# Substitutions in a nanobody against an ArsR/SmtB family transcription factor

The target was a metalloregulator ArsR/SmtB family transcription factor from Alphaproteobacteria.

Target sequence: MRSLASRHRLMILCSLLGGELSVGELGERLGLTQSNLSRHLATLRDEGLVGTRRARTTIYYRITSERVLPILTELYKLFCAEGGVEQGPS

Starting nanobody, numbered sequentially along the chain: QVQLQESGGGLVQAGGSLRLSCAASGSTSGIFLNGWYRQAPGKQRELVAVIYNYLTSYADSVKGRFTISRDNAKNTVYLQMDSLRPEDTAVYYCNALLNPYGAGEYWGQGTQVTVSS

In silico complex, binder last:
């Protein structure tokens, strides 16, 4: 999936793991400009990896593609989880 | 804080079926993603199936034969394995990812699945 070739788009997906977020919330979490964020969200949306929900004047994004699920586990280990350390079977 | 206990493994003939269960106990409300992995002798552990909310994904080698599901009331994740082949022989592990902002990854102890020809 070419949408996942961008570190910013991977970080957006990581931010969405726990649930949906608005564009404002994503911008705050990632430190991205509105125009840069909007471009990345459009790419993710056009490829069907994220979907939107409107609540009044706010647009929320969420992960909607089954194709990205295997990558989410690796993203979690590398970028999202504190420590990123697998607990062993001991 | 989360304990995972797998069950349902065993010996089965090729073409047969097994259903694995992964029961979670402890502080389970933070679980947002569950997976099944397998590891055959001498091979790397590989992802078999993932469930996130109602979305599921499968390794190509098991698509159409395996089904992951989750019963939230029982805090249990299942792997229905149909049309089993000898190459499905492995130790199967479940995992759970908690709270994407702070909690880590938890694993079960594994259950052996052996598919005889």
């Amino acid at each position: 999936m070419r949408s996942l070739a961008s570190r910013h788009r991977l970080m957006i997906l990581c931010s969405l793991l726990g649930g949906e977020l608005s564009v404002g919330e994503l911008g705050e979490r990632l430190g991205l400009t509105q125009s840069n964020l909007s471009r990345h969200l459009a790419t993710l949306r056009d490829e069907g990896l994220v979907g939107t929900r409107r609540a009044r004047t706010t647009i929320y994004y969420r992960i909607t593609s089954e194709r990205v699920l295997p990558i989410l586990t690796e993203l979690y280990k590398l970028f999202c989880a504190e420590g990123g350390v697998e607990q062993g079977p001991s | 804080q989360v304990q995972l206990q797998e069950s349902g493994g065993g010996l089965v003939q090729a073409g047969g079926s097994l259903r694995l269960s992964c029961a979670a106990s402890g502080s389970t409300s933070g679980i947002f993603l569950n997976g099944w992995y397998r590891q055959a002798p001498g091979k790397q552990r590989e992802l078999v199936a993932v469930i996130y909310n109602y979305l599921t994904s499968y390794a190509d080698s098991v698509k159409g034969r395996f089904t992951i599901s989750r019963d939230n009331a029982k805090n249990t994740v299942y792997l229905q394995m149909d049309s089993l082949r000898p190459e499905d022989t492995a130790v199967y592990y479940c995992n759970a990812l908690l709270n994407p902002y702070g909690a880590g990854e938890y694993w079960g102890q594994g259950t052996q699945v052996t598919v005889s020809s």

All structures and binding effects described here were computed, and none was measured.

## Variant 1

The starting nanobody, as the first template, received tyrosine in place of Glu105, a CDR3 residue that formed a salt bridge with target Lys77. Predicted binding went down.

The tyrosine lay against target Lys77, Cys80 and Glu86 and made backbone hydrogen bonds with Val85 and Gln87. The pose shifted, however, and binder Tyr52 lost its hold on target Leu16 and Ile63. The new contacts apparently could not repay that disturbance and the missing charge pair.

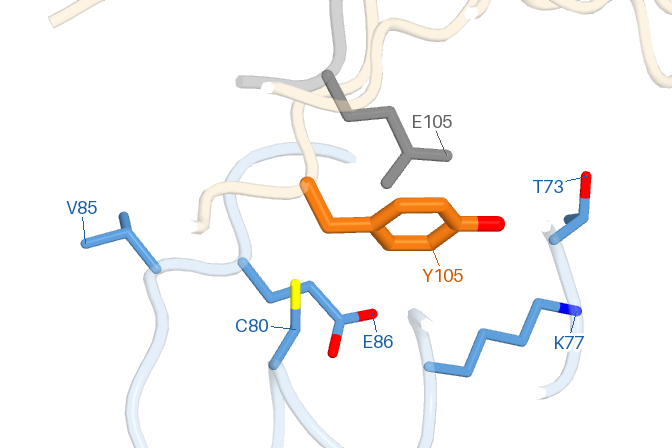
Tyrosine (orange) in place of binder Glu105 (gray), with target Lys77, Cys80, Val85 and Glu86 in blue. Here and below, any dashes link polar atoms that lie close in one sampled model; the discussion ignores those that don't recur across predictions.

## Variant 2

Isoleucine went in place of Leu98, a CDR3 residue whose backbone hydrogen-bonded to target Tyr76. The computed outcome was essentially no change in binding, and the template was kept.

The hydrogen bond survived, although binder Leu33 lost contact with target Thr73. A residue working through its backbone plausibly had little preference between these isomers.

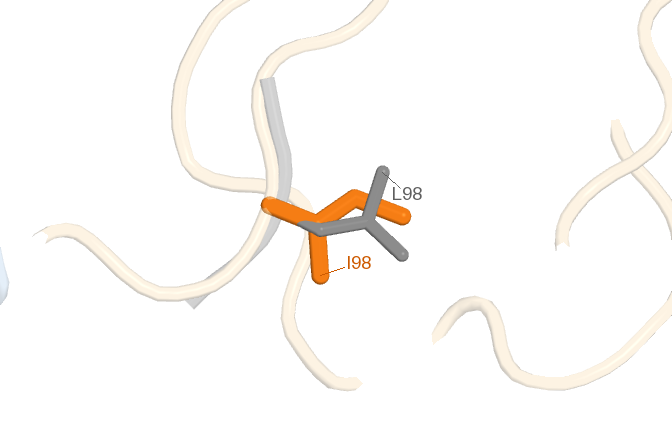
Isoleucine in place of binder Leu98, with no target residue near enough to show.

## Variant 3

This variant had isoleucine in place of Ala103, another CDR3 residue with a backbone hydrogen bond to target Tyr76. There was reason to expect weaker binding than with the template.

No reliable pose emerged. A bulky, beta-branched side chain may have disfavored the loop shape needed for that bond.

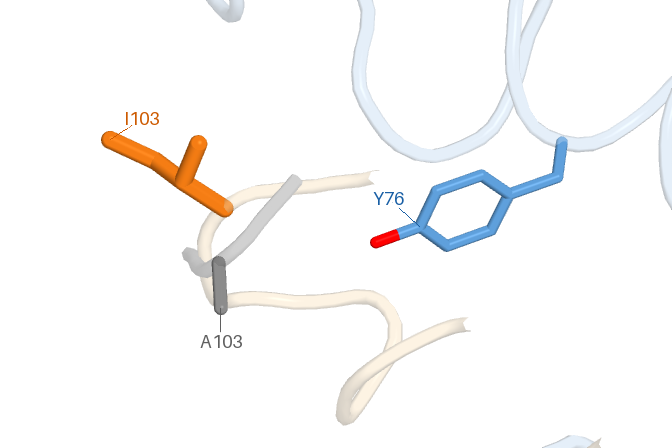
Isoleucine in place of binder Ala103, beside target Tyr76.

## Variant 4

Three substitutions came together: leucine in place of Phe32 (CDR1), tyrosine in place of Leu55 (CDR2) and valine in place of Tyr101 (CDR3). Phe32 had touched target Leu17 and Tyr76, and Leu55 target Thr64, Glu66 and Leu69. Tyr101 had hydrogen-bonded to target Arg29 and the Ser15 backbone. For this variant, modelled binding deteriorated sharply.

The binder could not be placed with confidence, and with all three loops altered, no single substitution could be blamed.

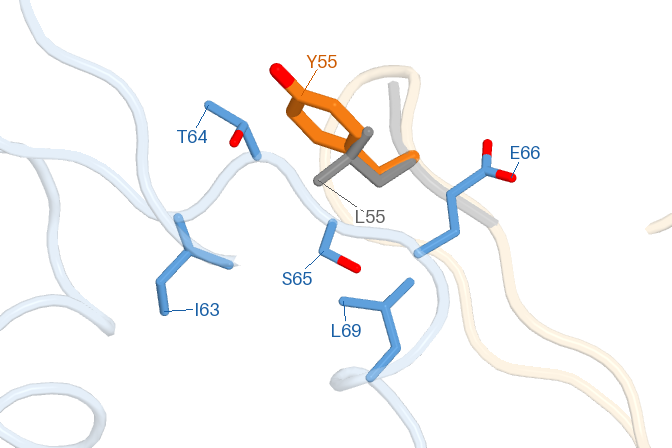
Tyrosine in place of binder Leu55, laid onto the template's pose near target Ile63 to Glu66 and Leu69.

## Variant 5

Lysine went in place of Ser57, which rested on target Leu69 and Pro70 from CDR2. The variant was predicted to bind less tightly than the template.

Lysine kept both contacts and reached target Glu66 and Arg67, while binder Leu55 lost Glu66. No salt bridge formed, so the positive charge may have been a liability near Arg67.

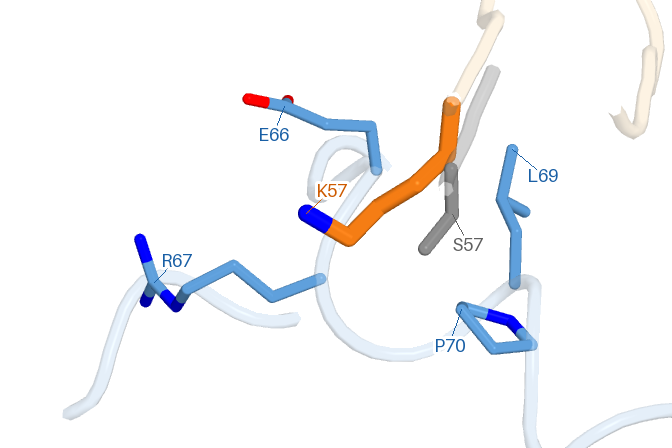
Lysine in place of binder Ser57, with target Glu66, Arg67, Leu69 and Pro70.

## Variant 6

The binder received glutamate in place of Tyr54 and arginine in place of Ser57 in CDR2, plus lysine in place of Gly102 in CDR3. Only Ser57 had steady contacts, with target Leu69 and Pro70. Predicted binding went far down.

The pose was uncertain. Arginine might have shared lysine's difficulty at position 57, but the effects of three new charges could not be separated.

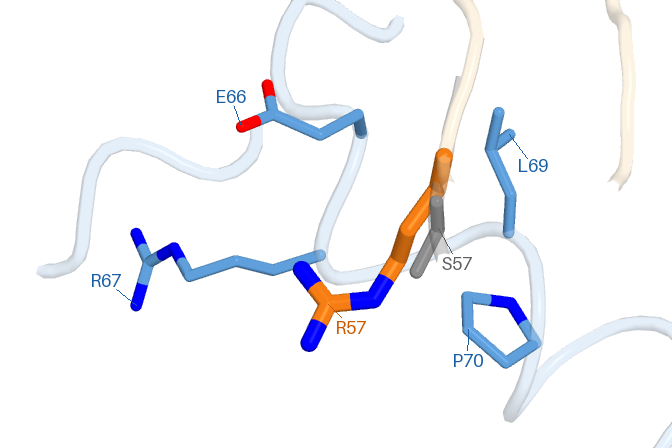
Arginine in place of binder Ser57, with target Glu66, Arg67, Leu69 and Pro70.

## Variant 7

CDR3 took serine in place of Leu97, asparagine in place of Leu98 and phenylalanine in place of Pro100. Leu97 had touched target Thr73 and Tyr76, the Leu98 backbone had bonded to that tyrosine, and Pro100 had met target Leu17. The computed outcome was a steep decline in binding.

No dependable pose was found. Losing leucine's nonpolar packing or proline's rigidity could each have contributed.

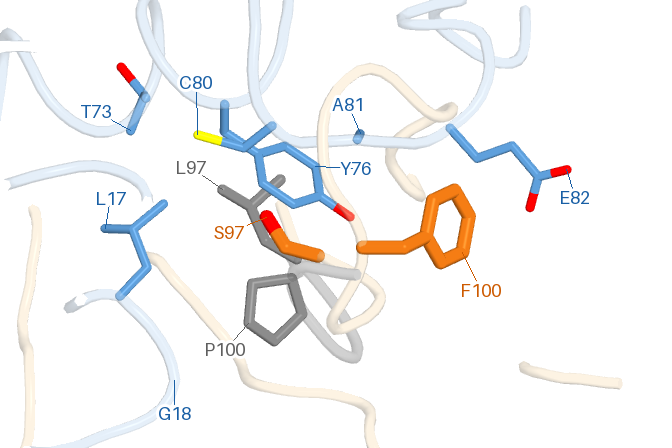
Phenylalanine in place of binder Pro100 and serine in place of Leu97, laid onto the template's pose near target Leu17, Thr73 and Tyr76.

## Variant 8

Glycine went in place of Tyr106, a CDR3 residue without lasting target contact. Binding was expected to be neither stronger nor weaker, so the template stayed.

Glycine made no steady contact either, and binder Leu55 slipped off target Leu69. The ring at position 106 seemed dispensable for binding.

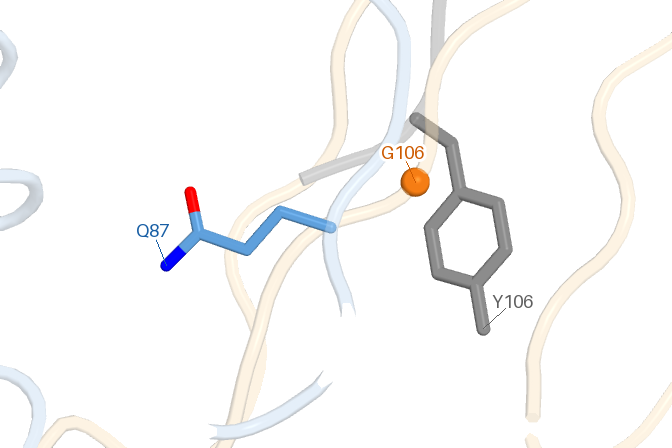
Glycine in place of binder Tyr106, with target Gln87.

## Variant 9

This variant carried phenylalanine in place of Leu55, which lay against target Thr64, Glu66 and Leu69. Its modelled binding deteriorated greatly.

There was no trustworthy pose to inspect. Since both side chains are hydrophobic, the likelier problem was shape: a rigid ring may not have fitted where leucine did.

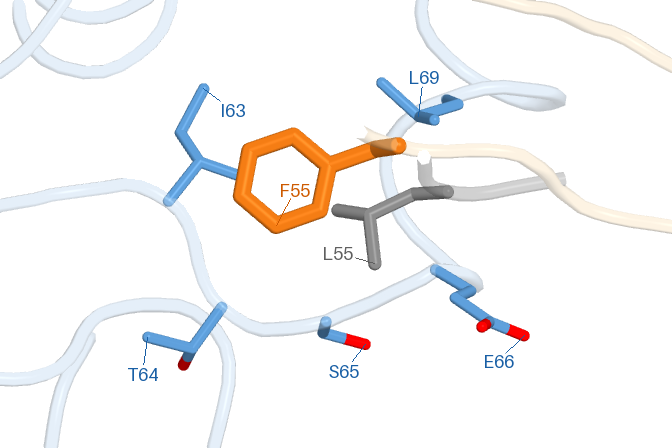
Phenylalanine in place of binder Leu55, with target Ile63 to Glu66 and Leu69.

## Variant 10

The substitutions were glycine in place of Ser57, leucine in place of Asn99 and isoleucine in place of Gly104. Ser57 had touched target Leu69 and Pro70. In CDR3, Asn99 had grazed target Tyr76, and the Gly104 backbone had hydrogen-bonded to it. The variant was predicted to bind far less tightly than the template.

Its pose remained unresolved. Isoleucine might have strained a turn that suited glycine, but its effect was not isolated.

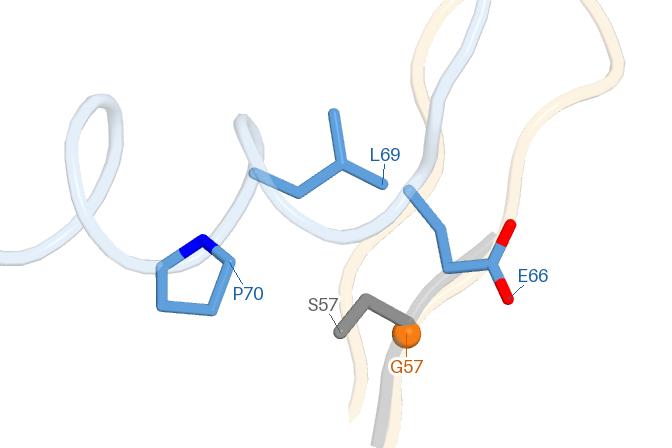
Glycine in place of binder Ser57, with target Glu66, Leu69 and Pro70.

## Variant 11

Alanine went in place of Leu98, which held target Tyr76 through a backbone hydrogen bond. Predicted binding went up, and this variant became the template.

Alanine made the same bond, so the contacts did not explain the gain. As isoleucine had been neutral here, the loop perhaps settled more easily with less bulk.

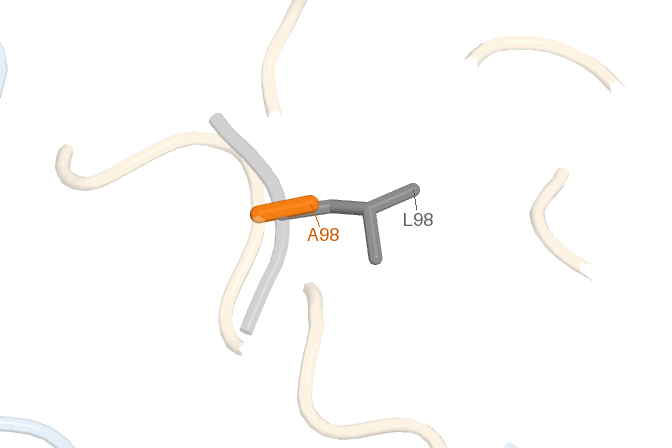
Alanine in place of binder Leu98, with no target residue near enough to show.

## Variant 12

The Ala98 template received tryptophan in place of Tyr52. This CDR2 tyrosine hydrogen-bonded to the backbone of target Leu16 and Leu17 and nestled against Leu17, Ile63 and Leu69. The computed outcome was a large decline in binding.

The binder found no convincing pose. Tryptophan lacks the hydroxyl, and its double ring was probably too large for the site.

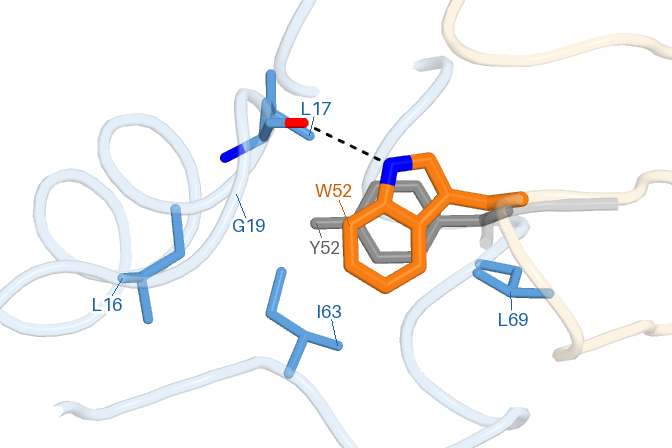
Tryptophan in place of binder Tyr52, with target Leu16, Leu17, Ile63 and Leu69.

## Variant 13

This variant combined leucine in place of Tyr52, tyrosine in place of Ser57 and aspartate in place of Pro100. Tyr52 had bonded to target Leu16 and Leu17, Ser57 had touched target Leu69 and Pro70, and Pro100 had rested on target Leu17 and Gly18. There was reason to expect much weaker binding.

The new contacts could not be established. Lost hydrogen bonds at position 52 and a charge beside target Leu17 were both possible causes.

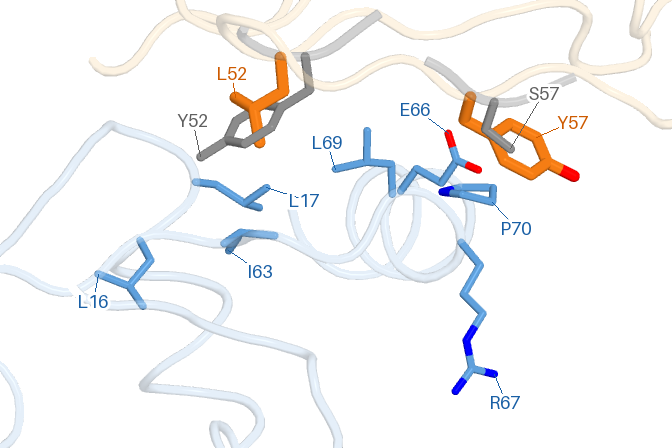
Leucine in place of binder Tyr52 and tyrosine in place of Ser57, with target Leu16, Leu17, Ile63, Leu69 and Pro70.

## Variant 14

The binder took leucine in place of Phe32, tyrosine in place of Ser57 and alanine in place of Gly104. Phe32 had contacted target Leu17 and Tyr76, Ser57 target Leu69 and Pro70, and the Gly104 backbone target Tyr76. For this variant, modelled binding improved, and all three substitutions entered the template.

Leu32 sat against target Leu17 and Gly18, Tyr57 covered target Leu69 and Pro70, and Ala104 only brushed target Tyr76. Binder Val50 gained target Thr73, and binder Leu55 traded target Leu69 for Ile63 and Ser65. Binder Thr56 and Pro100 lost target Glu66 and Leu17, respectively. A ring plausibly suited the nonpolar patch under position 57, but the credit belonged to the combination.

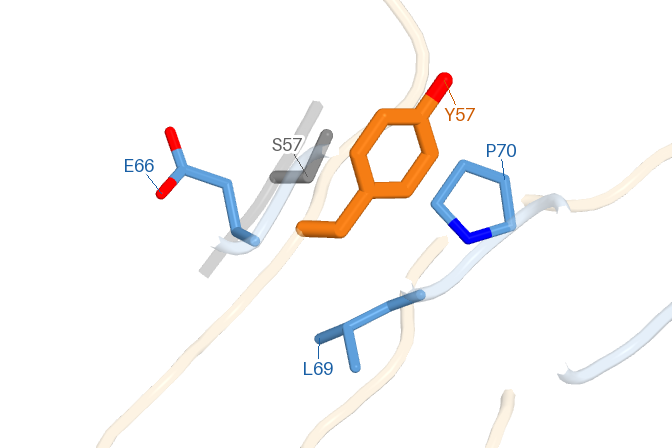
Tyrosine in place of binder Ser57, with target Glu66, Leu69 and Pro70.

## Variant 15

Tyrosine went in place of Leu55, which now touched target Ile63, Thr64 and Ser65. The variant was predicted to bind much less tightly than the template.

No pose was credible. Together with the phenylalanine result, this suggested that the site had little room for an aromatic ring.

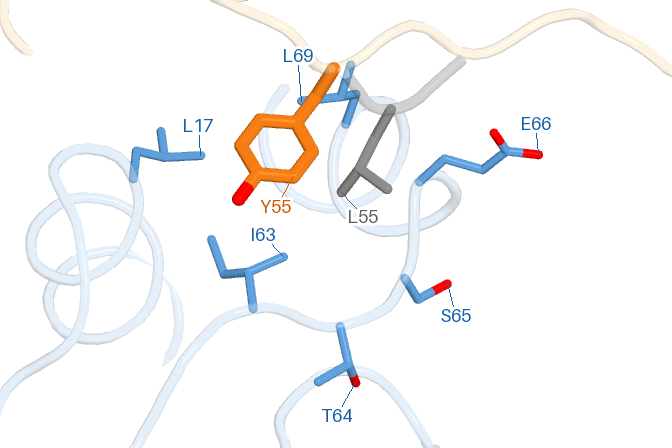
Tyrosine in place of binder Leu55, with target Leu17, Ile63 to Glu66 and Leu69.

## Variant 16

CDR1 received asparagine in place of Leu32, which leaned on target Leu17 and Gly18. Predicted binding went down.

Asparagine hardly reached either residue. Being close to leucine in size but polar, it was probably a poor partner for this nonpolar surface.

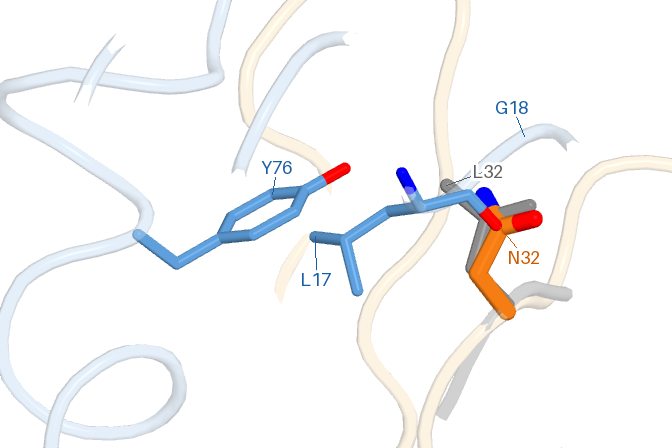
Asparagine in place of binder Leu32, with target Leu17, Gly18 and Tyr76.

## Variant 17

Leucine in place of Tyr52 was tried alone. The tyrosine still bonded to the backbone of target Leu16 and Leu17 and touched Leu17, Ile63 and Leu69. The computed outcome was a decline in binding.

Leucine kept all three packing partners but lost the hydrogen bonds, and binder Leu55 let go of target Ser65. Tyrosine's hydroxyl therefore seemed to supply something that packing alone could not.

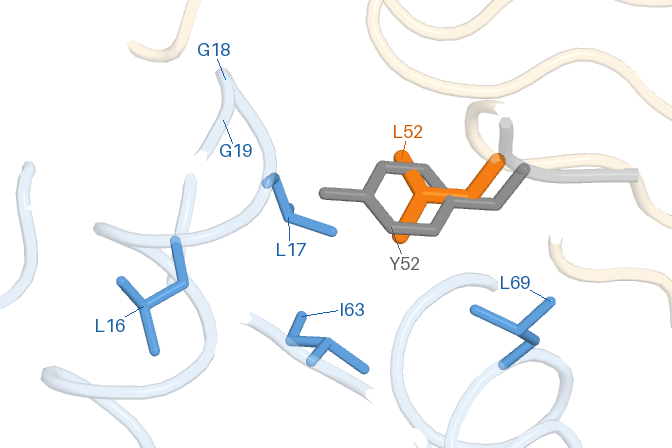
Leucine in place of binder Tyr52, with target Leu16, Leu17, Ile63 and Leu69.

## Variant 18

Arginine went in place of Asn99, which only skimmed target Tyr76. There was reason to expect stronger binding, and the substitution was kept.

Arginine hydrogen-bonded to the backbone of target Gly18. Binder Leu32 and Ala104 closed onto target Tyr76, while binder Ala103 lost target Ala81. The longer side chain probably reached an acceptor beyond asparagine's range and helped seat CDR3.

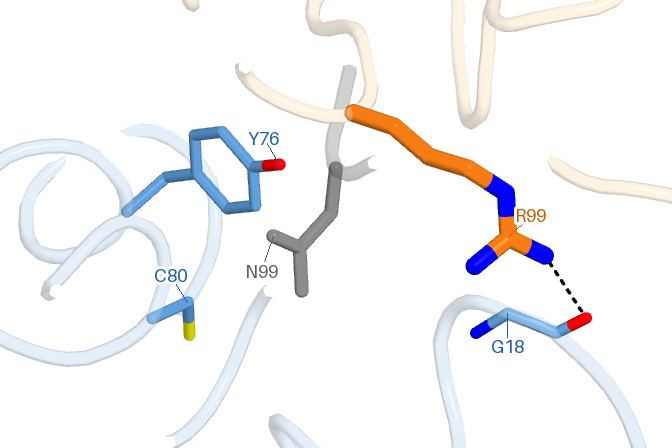
Arginine in place of binder Asn99, with target Gly18, Tyr76 and Cys80.

## The best design and what the predictions favored

Variant 18 was the best design, with predicted binding far better than at the start and a confidently modelled interface. Its new residues were Leu32, Tyr57, Ala98, Arg99 and Ala104.

Final sequence: QVQLQESGGGLVQAGGSLRLSCAASGSTSGILLNGWYRQAPGKQRELVAVIYNYLTYYADSVKGRFTISRDNAKNTVYLQMDSLRPEDTAVYYCNALARPYGAAEYWGQGTQVTVSS

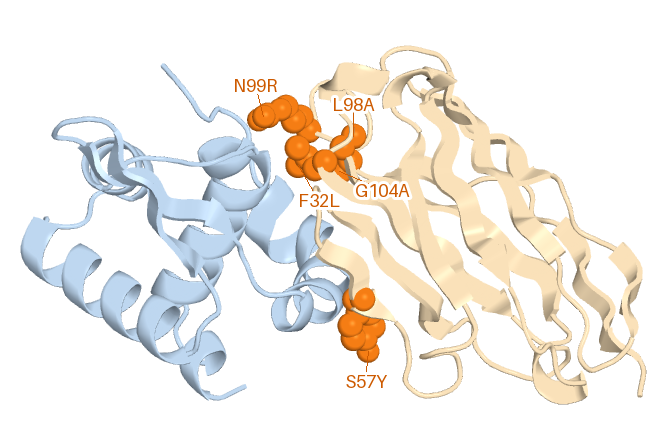
The whole final complex, with the target pale blue, the binder pale orange and the side chains that differ from the start as orange spheres.

The predictions favored nonpolar packing secured by a few polar links. In CDR2, they preferred tyrosine at position 52, bonding to the backbone of target Leu16 and Leu17, and leucine at 55, against target Ile63 to Ser65. Binder Leu33, Leu47, Val50, Tyr57 and Leu97 covered the target's helical face from Leu69 to Tyr76, although their separate contributions were untested. Position 32 did better with leucine than with a polar amide beside target Leu17.

In CDR3, the predictions favored small residues at 98 and 103, arginine at 99 to reach target Gly18, and glutamate at 105 to pair with target Lys77. They argued against aromatic rings at 55, tryptophan or leucine at 52, and lysine, perhaps any positive charge, at 57.